Our target was a bacterial Rrf2 family transcriptional regulator: MNLLNISEGASLAMHSLALIVKKYPKRMNAKSLAEELGASQSHLSKIFQRLTKMNLVNSLRGPAGGFELNVSAKDISFLDIYESIEGKVIVDKCPLGKKGCAFENCIFSSKINVITKELYNTLKEIKLSDFEMKN

Our starting point was a 66-residue minibinder: SSSSSEEELLKMLDKLLEKLRAFKAARKGKKKNSDELFEYFFAFFDFLNQLNKNGGFKFLFKIISS

A model of the two together, with the target as the first chain:
């Protein structure tokens, strides 16, 4: 998958987990995340079902319930979150994975490659712990 | 017309890179304002989502695959 063609689901997963870490110890559920992000509650519930299946989050039932990380925030990169939704990232010169550039004029390819490589490295380096409130 | 669309895409790619680098700079600042870091993070992905909703990268992939 190409990083620049991010689905709404991957984007919501990243924003939601960043928000959960930022608001800790206050718990967020699908309703409160949807309100904060201006997103569909049902869409977020489906995303979090997937994140739970992948053992990235736990869902706590009850009135004080919500989502919590199942892993240390320092151990999860934003690339890990992206790949949990979209699958493994492919980084090359052609967004379609072809050898060489099929595009007759390479100006888009060049800029796309620069941005894709910088984004990949940035997502790999940034951890959820970067959004923790410091004391 | 189509040349105008390509210029707009190039400007949007430049702006996307600018926002990514602004986010990277905010993280390195490490005054640790998590609200500020969150704002830069949102700005980058909001812009990326705008590009995708306007058919930016999907349009580009269609041109390349043709």
């Amino acid at each position: 998958m190409n990083l620049l063609n991010i689905s709404e689901g991957a984007s919501l997963a990243m924003h939601s987990l960043a928000l959960i870490v930022k608001k800790y110890p206050k718990r967020m559920n699908a309703k409160s995340l949807a309100e904060e992000l201006g997103a569909s509650q049902s869409h977020l519930s489906k995303i979090f079902q997937r994140l739970t299946k992948m053992n990235l989050v736990n869902s706590l039932r009850g009135p004080a319930g919500g989502f919590e990380l199942n892993v240390s925030a320092k151990d999860i990169s934003f690339l890990d979150i992206y790949e949990s939704i979209e699958g493994k990232v492919i980084v090359d010169k052609c967004p379609l994975g072809k050898k060489g550039c099929a595009f007759e004029n390479c100006i888009f390819s060049s800029k796309i490659n620069v941005i894709t490589k910088e984004l990949y490295n940035t997502l790999k380096e940034i951890k959820l712990s970067d959004f923790e409130m410091k004391n | 017309s189509s040349s105008s669309s390509e210029e707009e895409l190039l400007k949007m790619l430049d702006k996307l890179l600018e926002k990514l680098r602004a986010f990277k700079a905010a993280r390195k600042g490490k005054k640790k304002n998590s609200d500020e870091l969150f704002e830069y993070f949102f700005a980058f992905f909001d812009f990326l989502n705008q590009l995708n909703k306007n058919g930016g990268f999907k349009f580009l992939f269609k041109i390349i695959s043709s």

The site was largely helical and hydrophobic. Binder helix 1 ran along target F108, I112, I115 and L119, with salt bridges to nearby K111, E118 and D130. Helix 2 stretched from target F131 past H15 to the loop bearing L4 and I6, while helix 3 reached target L96 and F103. All the structures and binding outcomes here were computed, not measured. Each design was built on the best one so far, the baseline.

The binder with R27I and F44Y was predicted to underperform the baseline. R27 had formed a salt bridge with target D130 and a hydrogen bond to the E125 backbone. Isoleucine could make neither and touched only target I126. Y44 still lay against target L119, so the lost polar contacts were the likelier cause.

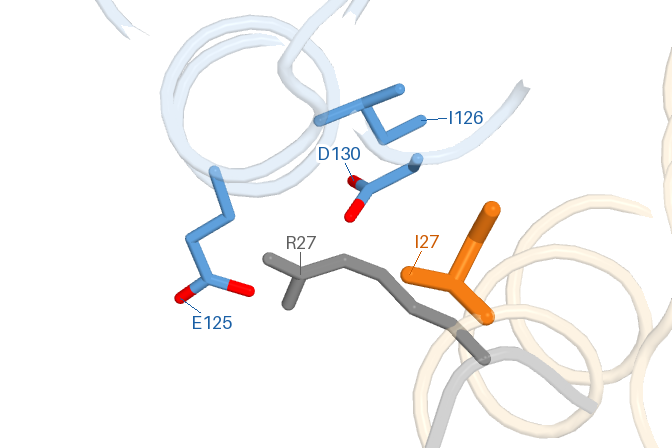
R27I beside target E125, I126 and D130, with the old side chain gray, the new one orange and target residues blue. Dashes in these pictures mark polar contacts in a single prediction; only those that persist from model to model count as bonds in the text.

The short version for L20V with K58L was a prediction of worse binding. The smaller valine kept target E118 and L119 but no longer reached T122, while L58 settled against target N5. Position 20 may have been underfilled, though the two edits were not separated.

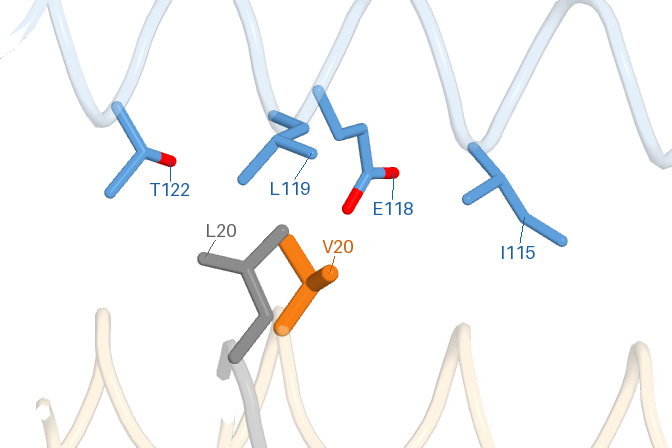
L20V with target I115, E118, L119 and T122.

With N49P and F57A, the modelled interaction was undermined. Position 49 lost its hydrogen bond to target S11, and position 57 its glancing contact with target L4. Proline, lacking a backbone amide hydrogen, may also have disturbed helix 2.

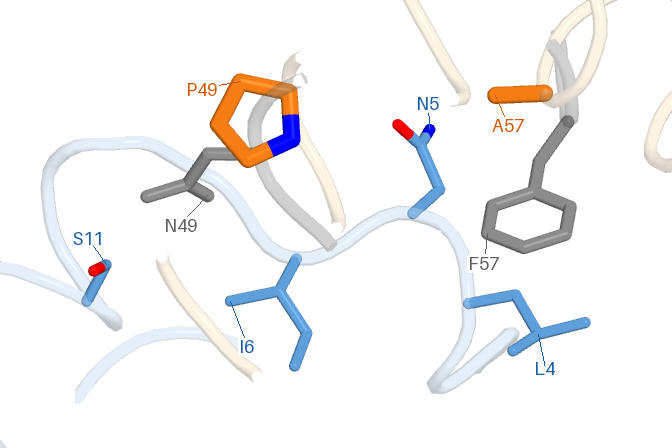
N49P and F57A near target L4, N5, I6 and S11.

The predicted grip of the L17F, F38P variant loosened sharply. F38 had lain among target A18, L19, K22 and F131, and proline kept only F131. Although F17 touched more of the target, salt bridges to target K22 and E118 disappeared. Trading a large ring for a helix breaker probably did much of the damage.

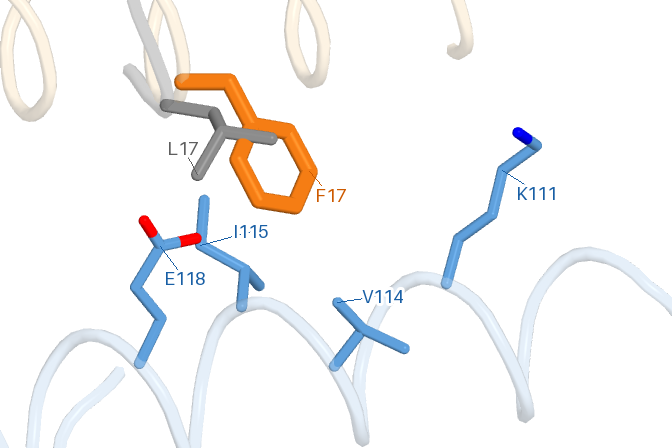
L17F with target K111, V114, I115 and E118.

L10A, D14H and R21N together yielded a binder expected to hold more loosely. Salt bridges to target K111 and E118 both went, and alanine merely grazed target F108, where leucine had also covered I107 and K111. Helix 1 had given up charge pairing and hydrophobic contact at once, and either could have mattered.

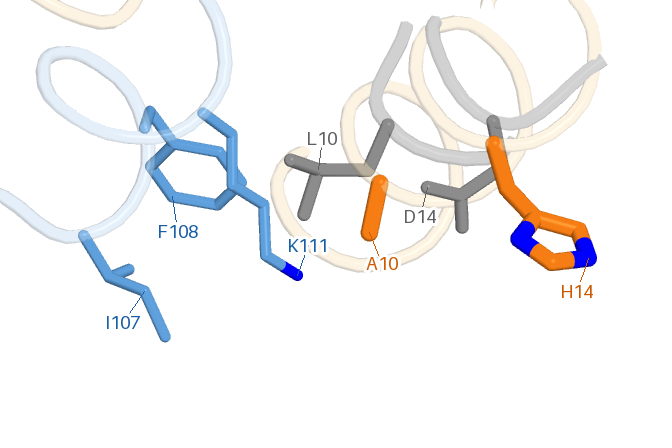
L10A and D14H beside target I107, F108 and K111.

The binder with L20H and F57Y fell far below the baseline in predicted binding. It could not be placed reliably on the target, so there were no new contacts to read. Perhaps a polar ring was unwelcome where leucine had met target L119.

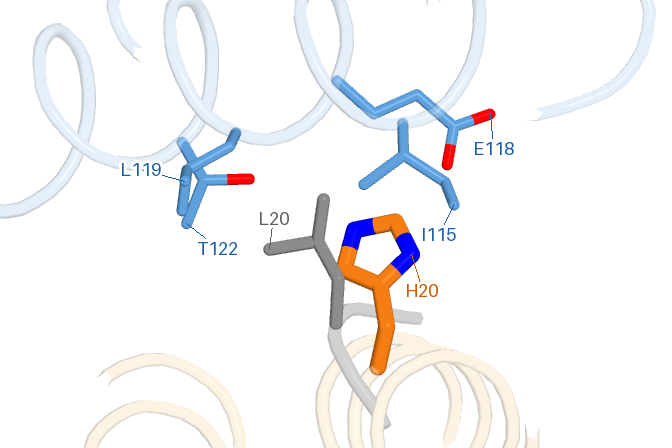
L20H with target I115, E118, L119 and T122.

For L10D, L20F and F41D, the predicted result was weaker binding. D10 made a salt bridge with target K111 but abandoned I107 and F108. F20 lost target T122, and D41 lost target F78. The new ion pair apparently could not offset putting carboxylates against hydrophobic surface.

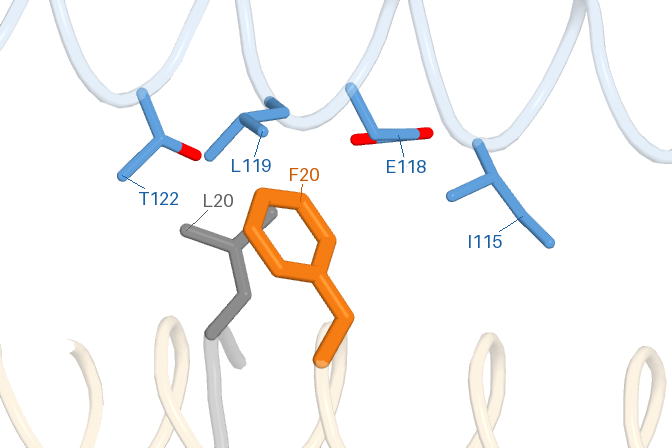
L20F with target I115, E118, L119 and T122.

With L20F and F42Y, the computed interaction was severely undermined. L20 had touched target E118, L119 and T122, and F42 target H15, but no dependable arrangement emerged for their bulkier replacements. Contacts therefore could not explain the drop, though every design altering L20 had fared poorly.

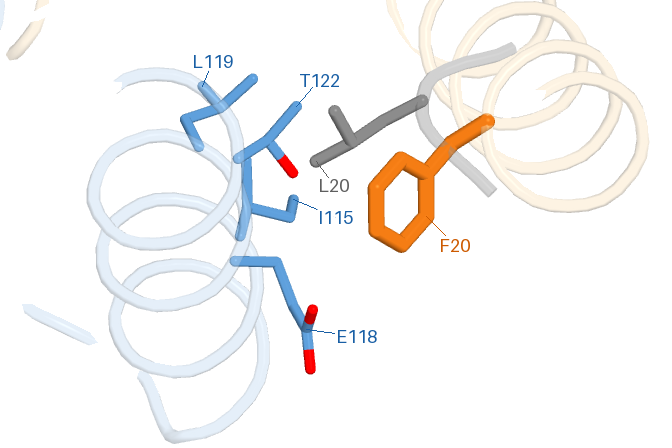
L20F in this design, with target I115, E118, L119 and T122.

The modelled grip of the F42Y, N49H variant neither tightened nor loosened, so the baseline stayed. Tyrosine preserved the aromatic contact with target H15, and H49 rested against target S11 without the earlier hydrogen bond. That bond seemed dispensable, and the extra hydroxyl tolerable here.

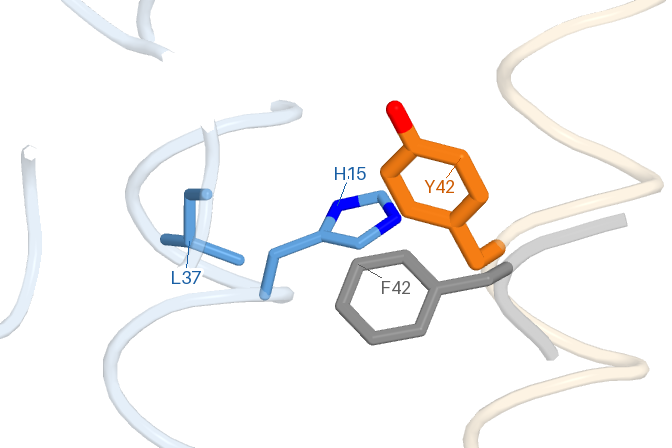
F42Y near target H15 and L37.

S34P and F41M yielded a predicted tighter binder, which became the baseline. Flexible methionine kept target F78 and F131 and added H15. P34 kept target F131 and added M133, sitting at the start of helix 2, where proline is easily accommodated. Either edit could have helped, and the gain came despite losing the hydrogen bond to target S11.

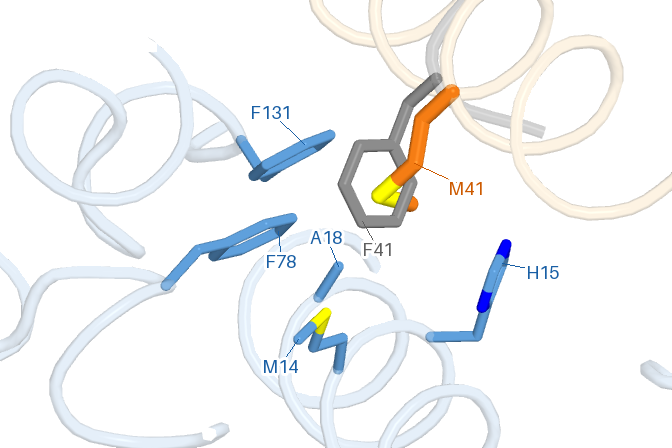
F41M among target M14, H15, A18, F78 and F131.

The binder with L9E and F38N was predicted to trail this new baseline. E9 left target F108, and N38 retained target F131 while losing H15, A18 and L19. Both edits put polar groups where hydrophobic side chains had covered the target, a plausible reason for the decline.

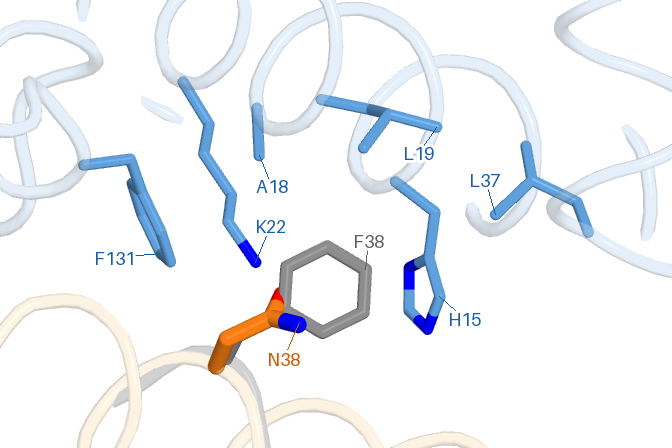
F38N with target H15, A18, L19, K22 and F131.

The short version for R21Q, L37A and F42V was poorer expected binding. The salt bridge to target E118 became a hydrogen bond, A37 lost target D130, and V42 scarcely reached target H15. New contacts elsewhere apparently did not make up for these losses.

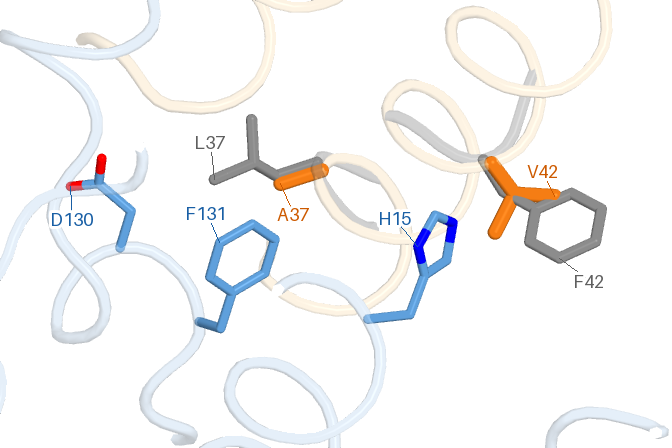
Binder edits L37A and F42V beside target H15, D130 and F131.

Due to L37H, F61D and I64L, the predicted interaction weakened. H37 kept target F131 and hydrogen-bonded to the D130 backbone. On helix 3, position 61 left target K98 and only brushed N5, while position 64 moved from target F103 to L96. Reduced hydrophobic bulk at binder positions 37 and 61 may have been responsible.

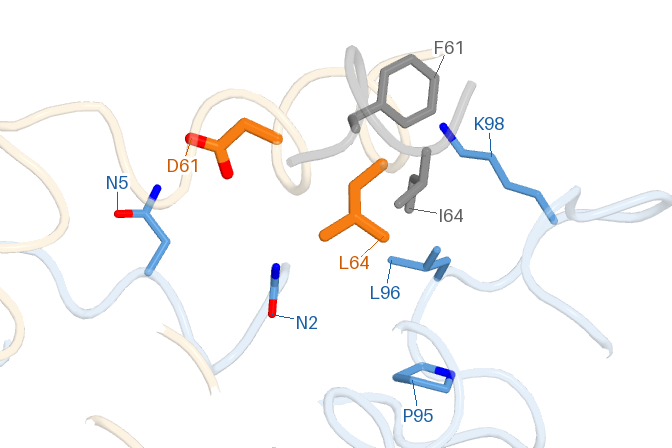
I64L and F61D near target N5, L96 and K98, with the old binder laid onto the new pose.

The computed grip of the L10I, L16F, L17Y variant loosened greatly. I10 lost target I107 and K111 and only skimmed F108. F16 reached target L4, Y17 lost target V114, and the salt bridge from R21 to target E118 broke. Two added rings and a beta-branched residue may have spoiled the seating of helix 1.

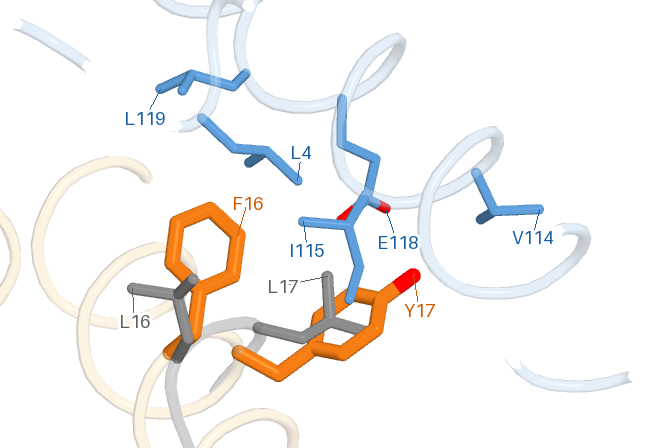
L17Y and L16F with target L4, V114, I115, E118 and L119.

R27H, N52Q and I64A gave a binder expected to hold more tightly, and all three were carried forward. Histidine replaced the salt bridge to target D130 with a hydrogen bond and, unlike the earlier isoleucine, stayed against both E125 and I126. The longer Q52 hydrogen-bonded to the backbone of target I6 as well as L4, while position 64 exchanged target F103 for L96. No single edit could claim the credit.

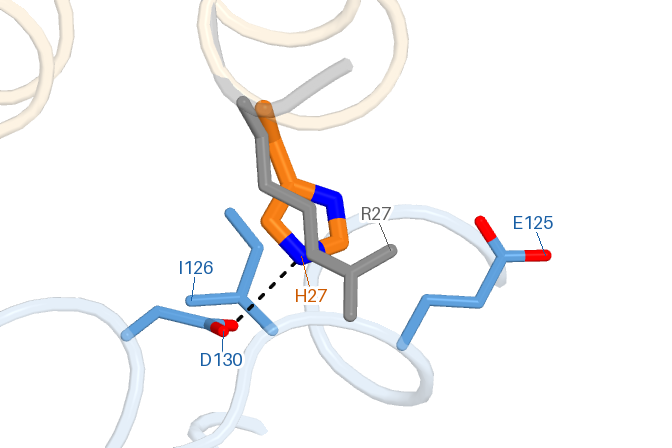
R27H beside target E125, I126 and D130.

The binder with N49M and F61L was predicted to outbind the baseline and took its place. N49 had by then no stable partner, whereas methionine reached target E8. L61 kept target L4 and traded N2 for N5, and binder F57 regained target L4. Better packing around this loop plausibly outweighed the loss of Q52's hydrogen bond to target L4.

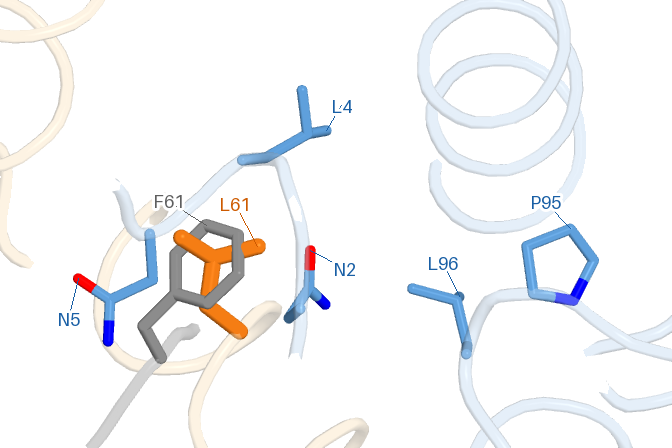
F61L near target N2, L4, N5, P95 and L96.

For L17Q with F38Y, the summary was no predicted change in binding, and neither edit was kept. Q17 held target I115 but lost V114. Y38 lost target K22 yet still covered H15, A18, L19 and F131, suggesting that an aromatic ring preserved what proline and asparagine had not.

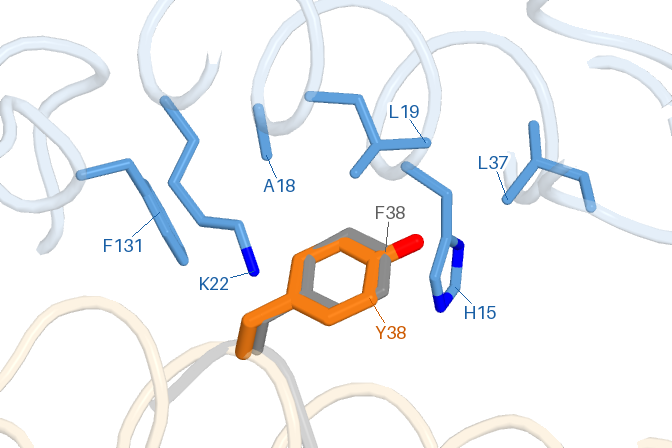
F38Y with target H15, A18, L19, K22 and F131.

With L17Q and L48N, the modelled interaction was badly undermined. Q17 hydrogen-bonded to target K111, and N48 to the backbone of target L4 and I6, but leucine's hydrophobic contact with that pair was gone. Since L17Q had been tolerated alongside F38Y, suspicion fell on L48N, whose hydrogen bonds probably did not repay the cost of taking an amide out of water.

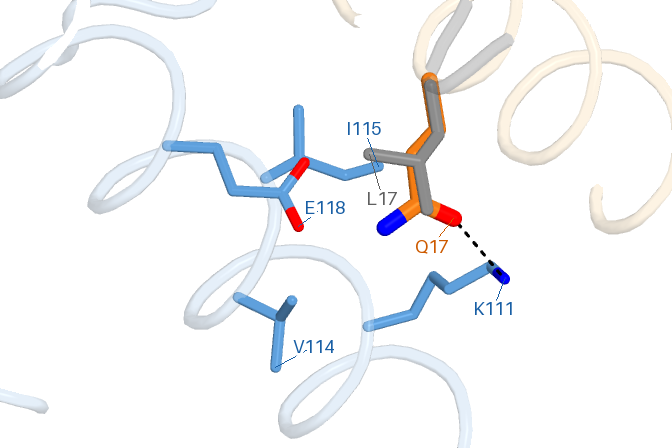
L17Q with target K111, V114, I115 and E118.

The best design carried R27H, S34P, F41M, N49M, N52Q, F61L and I64A, had a confidently modelled interface, and was predicted to bind far better than the start: SSSSSEEELLKMLDKLLEKLRAFKAAHKGKKKNPDELFEYMFAFFDFLMQLQKNGGFKFLLKIASS

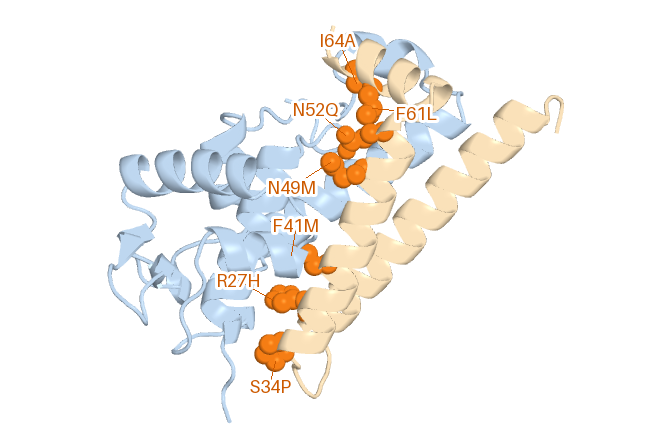
The final complex, with the target pale blue, the binder pale orange and side chains differing from the start as orange spheres.

So what did this target want? On helix 1, the predictions favored leucines at binder positions 9, 10, 16 and 20, facing the target's stretch from I107 to L119, flanked by D14 and R21 pairing with target K111 and E118. On helix 2, they favored aromatic rings at 38 and 42 near target H15, leucine at 37 against target F131, and leucine at 48 against target L4 and I6. The predicted gains, always from grouped edits, came with proline at 34, methionines at 41 and 49, smaller hydrophobic residues at 61 and 64, and hydrogen-bonding side chains at 27 and 52.

The predictions disfavored designs with proline inside helix 2, replacements for L20, extra rings crowded onto helix 1, or small or polar residues at the hydrophobic anchors, even when these made new hydrogen bonds or salt bridges.